Scientist: The target is a CheW-like domain-containing protein from Undibacterium: MSSANAWLLDVGDGRQVAIGQRELIQIMDAQDSFEVPLAPAHMREIIFWQKHAVPVMQLPVRLGGRACTGNILALVAFHDAVSNTAGLGAIHLAAPPVRVLVDDNQASSLDEAGWEGMAISCFEQQGQSIPVLDLSRLFSAAH

The starting minibinder is: MEREFRFNDFDLEIPVDEEDEINKEKLRRFFLRIFGPYLKENPEEAFERFVESLERRGIKIRD

Structure prediction before any mutation:
Amino acid sequence: MSSANAWLLDVGDGRQVAIGQRELIQIMDAQDSFEVPLAPAHMREIIFWQKHAVPVMQLPVRLGGRACTGNILALVAFHDAVSNTAGLGAIHLAAPPVRVLVDDNQASSLDEAGWEGMAISCFEQQGQSIPVLDLSRLFSAAH
Amino acid sequence: MEREFRFNDFDLEIPVDEEDEINKEKLRRFFLRIFGPYLKENPEEAFERFVESLERRGIKIRD
């Protein structure tokens, strides 16, 4: 029997998602972000972290839903398969991340409706299906 | 059959930027890569307007 630690993220608009334990770097204040004129609705902001420019995403908006109103950003890191280097992103949260322990027997069928291939797996918790995000695909403009 | 839960679990090395200010050319490359595909107008002009907006808010950007 196998289990993994994960971060459960409340991204607003009634949606929860998960990322791996090592993918969350820190929490940042959304008030520190800067709007980008003419940027897409789901990614209208950047934030600077240690001199790196980081795109900020409203996940529910990408799925046709409503923007998150919280002041919390999750700074996330991922392996960018295109450049074979580390990538950075930020995601609006409605509440602080929650650590969860997910057992392999919670795994469920990946429901791609609404996620468009931006999830790598899915698990069930408390009657809800939680997608595990593919962060490198999520922050890729070509998708 | 049992399904396995999968996370991306790998070591990441995030480059340390030793400069005290935001580098304009690095910012340009980032902007064009991330936002360029979405822009209908000249991306270079959009970038320069973005830089001006950052400077108005007190961000120091090094050429």

Colleague: All structures and binding changes here are computed predictions, not measurements.

Scientist: Are F30L and F35M together likely to harm binding?

Colleague: Yes, likely harmful. In the binder's first helix, Leu30 loses target Ile46, Val54 and Pro55, while Met35 loses target Ala39 and Met43. The phenylalanines probably cover this hydrophobic surface better, though the pose also changes.

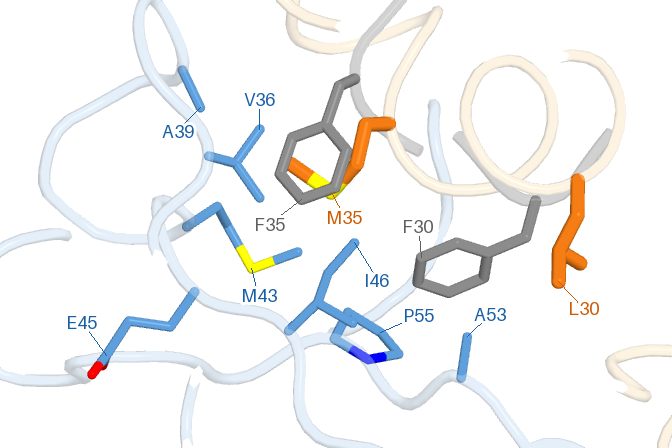
F30L and F35M near target Val36, Met43, Ile46 and Pro55, with old side chains gray, new ones orange and target residues blue. Dashes in these pictures mark polar contacts in a single prediction; a bond that most other predictions lack is treated as absent in the text.

Scientist: Is a variant with L12I, F30L and F31N stronger or weaker than the baseline?

Colleague: Far weaker, by prediction. The binder's loop residue Ile12 loses target His79, Leu30 again keeps only target Ala53, and polar Asn31 scarcely reaches target Val36. Any of these packing losses could contribute.

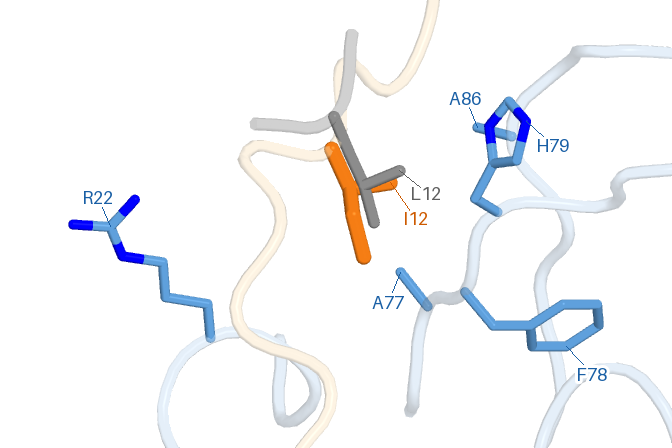
L12I beside target Ala77, Phe78 and His79.

Scientist: If the baseline acquires D11Q, F35T and F50L, which way does binding move?

Colleague: Downward, most likely. The binder's Asp11 salt bridge to target Arg22 disappears, and the smaller Thr35 and Leu50 both lose target Val36 and Ile46. The charge and packing effects can't be separated.

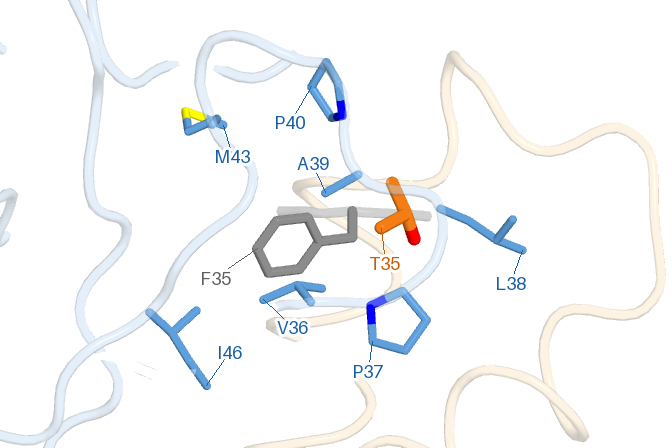
F35T near target Val36, Ala39, Met43 and Ile46.

Scientist: Rate F50H alone: helps, hurts or neutral?

Colleague: It hurts predicted binding. In the binder's second helix, His50 keeps target Val36 and Ile46 but loses Pro37. A smaller, more polar ring probably suits this oily patch less well.

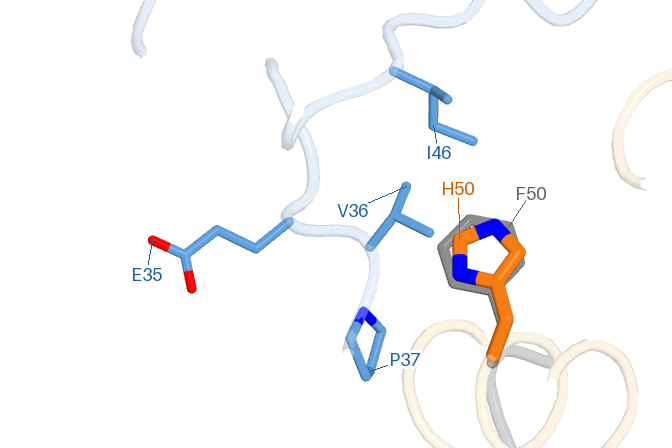
F50H beside target Val36, Pro37 and Ile46.

Scientist: Does E41F weaken the interaction?

Colleague: No, it's predicted to be essentially unaffected. The binder's Glu41 rests against target Leu38, whereas Phe41 finds no stable partner, so this loop contact seems dispensable.

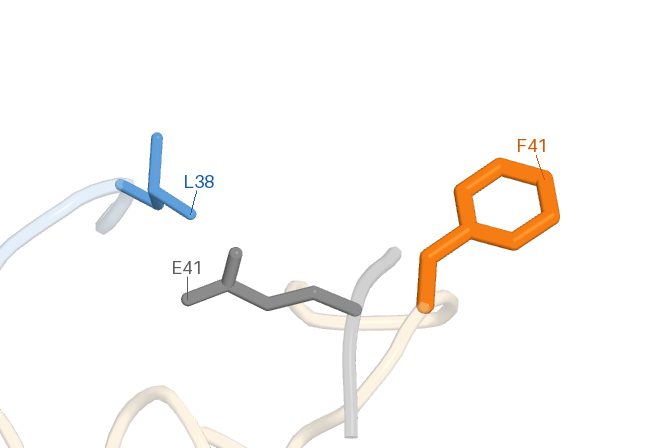
E41F near target Leu38.

Scientist: Are I14Y and L39I likely to be harmful?

Colleague: No, likely beneficial, and both enter the baseline. The contacts don't readily explain it. Binder Tyr14 gives up isoleucine's packing on target Ile25, Trp49 and Leu88, while Ile39 still meets target Leu38. Elsewhere, binder Asn8 gains target Ile120 and Arg57 hydrogen-bonds to target Ser33's backbone, but other hydrogen bonds vanish.

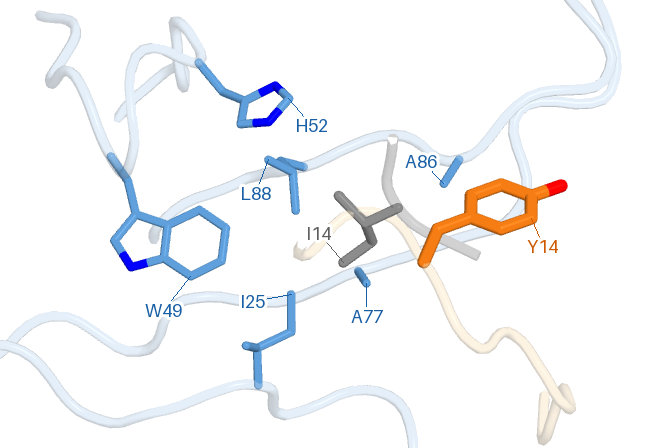
I14Y near target Ile25, Trp49, Ala86 and Leu88.

Scientist: With R3K and E19M, is the binder stronger or weaker?

Colleague: Weaker, as modelled. Binder Lys3 loses a marginal contact with target Asp104, and Met19 still packs on target Lys51 and His52. Removing a negative charge beside that lysine may matter, as may binder Phe7 leaving target Ile19 and Gly20.

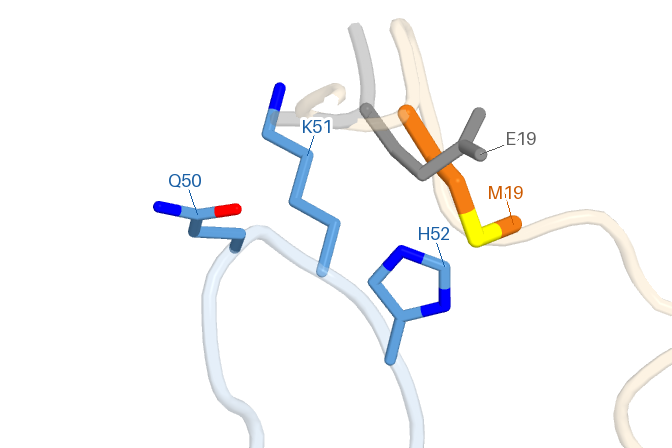
E19M beside target Gln50, Lys51 and His52.

Scientist: Suppose the baseline acquires E21S. Where does binding go?

Colleague: Probably downward. Binder Glu21 only grazes target Lys51, but with serine there, binder Glu19 and Ile22 lose that lysine too. The acid may help position this loop.

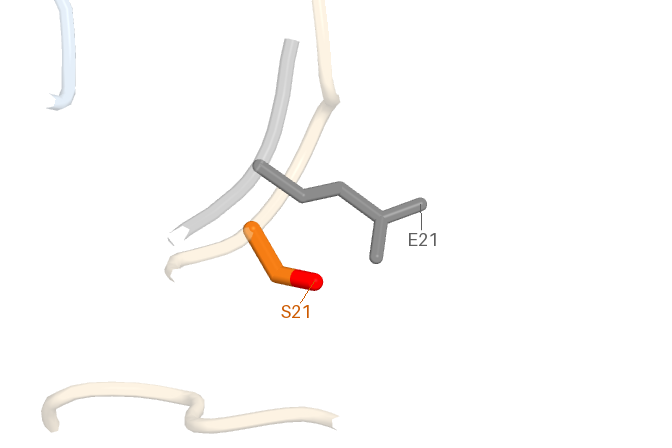
E21S, with no target residue close enough to draw.

Scientist: How do you rate D11W with F31W?

Colleague: The pair is expected to hurt. Binder Trp11 forfeits the salt bridge to target Arg22 and finds no replacement, while Trp31 merely keeps target Val36. The pose shifts, and binder Arg6 loses its backbone hydrogen bond to target Ser121.

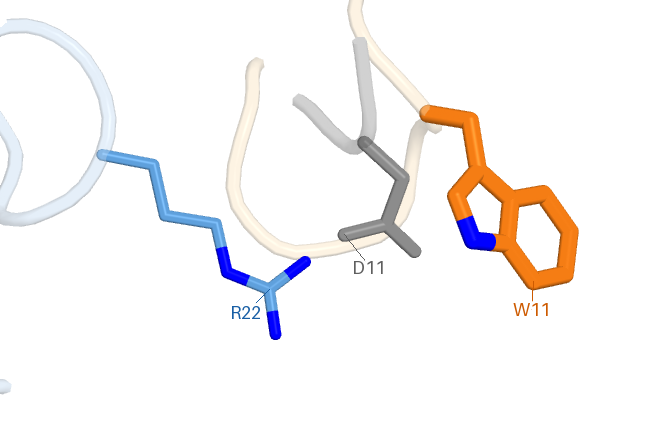
D11W near target Arg22.

Scientist: Does Y38E weaken the interaction?

Colleague: Yes, in the prediction. Binder Tyr38, on the first helix, covers target Pro40, His42, Met43 and Ala141. Glutamate keeps Pro40 and hydrogen-bonds to target His143, apparently too little to replace the ring's packing.

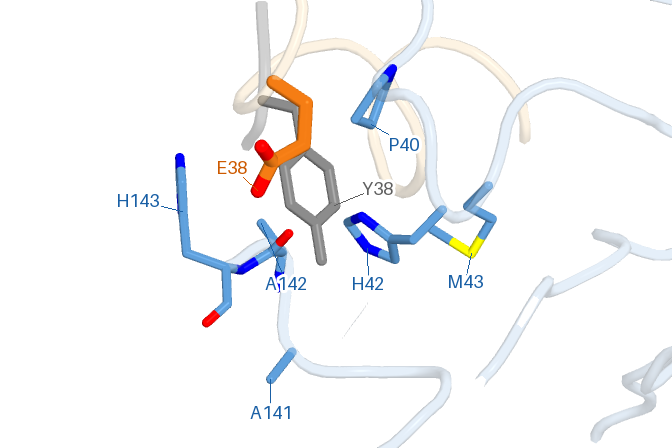
Y38E among target Pro40, His42, Met43, Ala141 and His143.

Scientist: Are M1L, P15L and D17I likely to do harm?

Colleague: No, they're likely beneficial, and all carry forward. Binder Leu1 gains target Val102, and Leu15 packs on target Lys51 and His52, where proline lay on Ala86 and Leu88. Binder Ile17 trades a hydrogen bond to target His52 for packing on Phe48 and Lys51, plus backbone pairing with Lys51. The pose shifts, bringing binder Phe5 onto target Ala77 and Phe78, so no single mutation earns the credit.

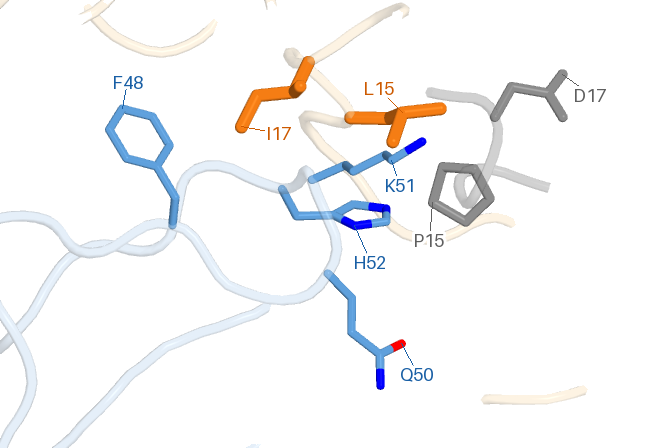
P15L and D17I near target Phe48, Lys51 and His52, with the old binder overlaid on the new pose.

Scientist: Is the I39G variant stronger or weaker?

Colleague: Neither; it's predicted to be about on par. Binder Gly39 loses target Leu38, a contact that is either minor or offset by rearrangements elsewhere.

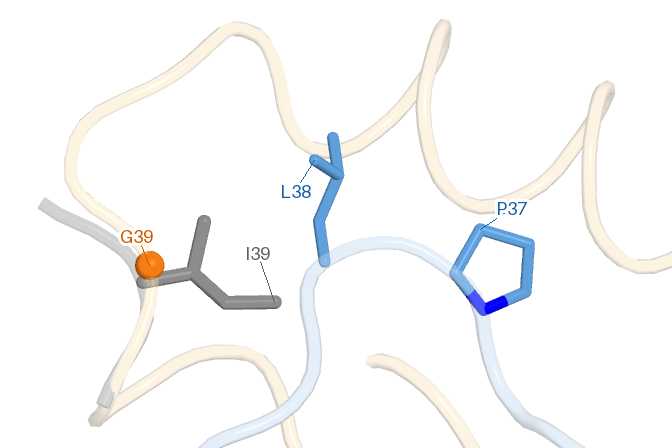
I39G near target Pro37 and Leu38.

Scientist: If the baseline takes on E2R, which way does binding move?

Colleague: Probably nowhere. Binder Glu2 only brushes target Ala4, Asn5 and Gln21, and arginine holds no lasting contact, so charge seems unimportant here.

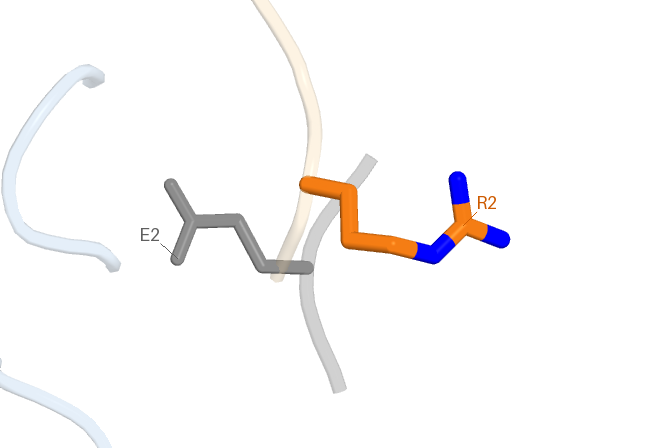
E2R, with the old binder overlaid on the new pose and no target residue close enough to draw.

Scientist: Rate F10M with R33P.

Colleague: Neutral, by prediction. Binder Met10 keeps target Ala86 and swaps His79, Asn84 and Thr85 for Leu88. Binder Pro33 loses arginine's salt bridge to target Asp80, and proline usually strains a helix. New packing by binder Tyr14 on target His52, Gly87 and Leu88 may compensate.

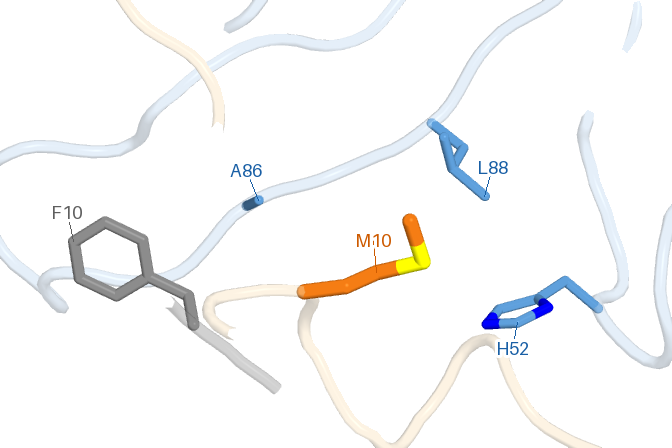
F10M near target His52, Ala86 and Leu88, with the old binder overlaid on the new pose.

Scientist: Do F5S, I17D and R57N weaken the interaction?

Colleague: Yes, the predicted loss is large. Ser5, in the binder's strand, abandons target Ala77, Phe78, His79 and Ala86. Binder Asp17 loses target Phe48 and the backbone pairing with Lys51, and Asn57 drops the hydrogen bond to target Ser33. Replacing hydrophobic anchors with small polar groups is a plausible cause.

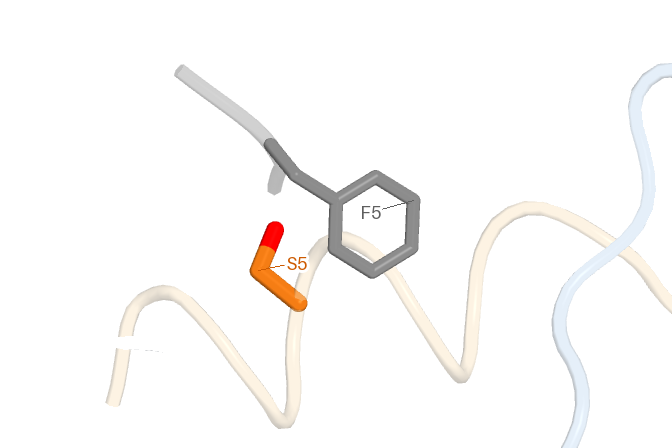
F5S, with the old binder overlaid on the new pose and no target residue close enough to draw.

Scientist: Is R6D likely to be harmful?

Colleague: No, likely beneficial, and it joins the baseline. Arg6, on the binder's strand, lies against target Arg22, positive beside positive. Aspartate hardly reaches that arginine, so relief of repulsion is the likelier explanation than a new bond.

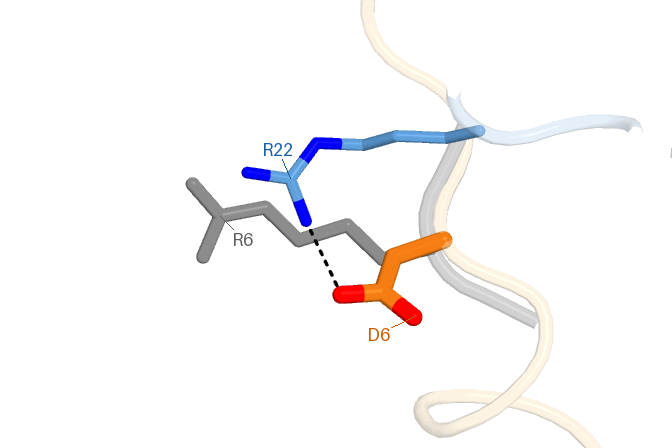
R6D near target Arg22.

Scientist: Is a variant with E13Y, I17A and F50Y stronger or weaker?

Colleague: Weaker, as computed. Binder Glu13, despite sitting near target Asp80's like charge, hydrogen-bonds to target Ser83, Thr85 and Ala86; tyrosine keeps none of that. Binder Ala17 retains target Lys51 but loses Phe48. Binder Tyr50 adds target Phe34 and Glu35, though its own effect isn't isolated.

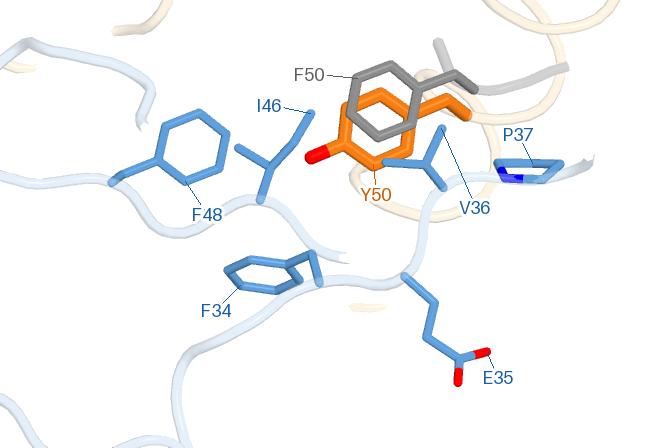
F50Y among target Phe34, Glu35, Val36, Pro37 and Ile46.

Scientist: Which design comes out best overall?

Colleague: The one carrying M1L, R6D, I14Y, P15L, D17I and L39I. It's predicted to bind far better than the start, with a confidently modelled interface: LEREFDFNDFDLEYLVIEEDEINKEKLRRFFLRIFGPYIKENPEEAFERFVESLERRGIKIRD

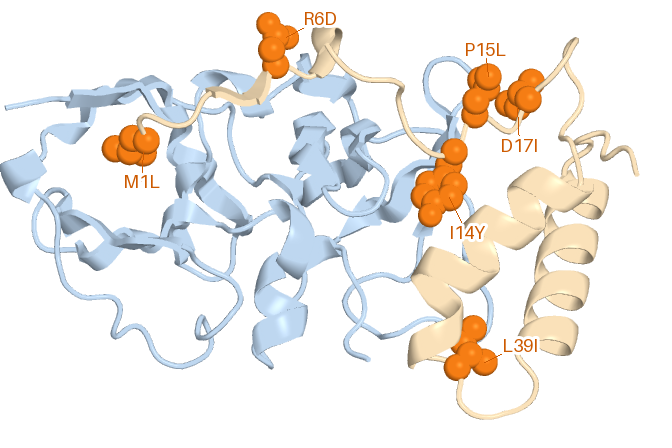
The final complex, with the target pale blue, the binder pale orange and side chains that differ from the start as orange spheres.

Scientist: What does this target want from a binder?

Colleague: The predictions favor aromatic cover for the target's hydrophobic surface around Val36, Pro37, Met43, Ile46 and Pro55, supplied by binder Phe30, Phe31, Phe35, Tyr38 and Phe50. Single mutations support this at 38 and 50; the rest is inferred from combinations.

They also favor hydrophobic side chains at binder 5, against target Ala77 to His79, and at 15 and 17, around target Phe48, Lys51 and His52. In the final model, the binder's loop pairs its backbone with target Lys51, Ala53 and Ala86, and binder Glu13 adds hydrogen bonds to target Ser83 and Thr85.

Binder positions 2, 39 and 41 look tolerant. The predictions argue against a positive charge at binder 6 beside target Arg22, against losing binder Glu21 near target Lys51, and against shrinking the hydrophobic anchors or making them polar.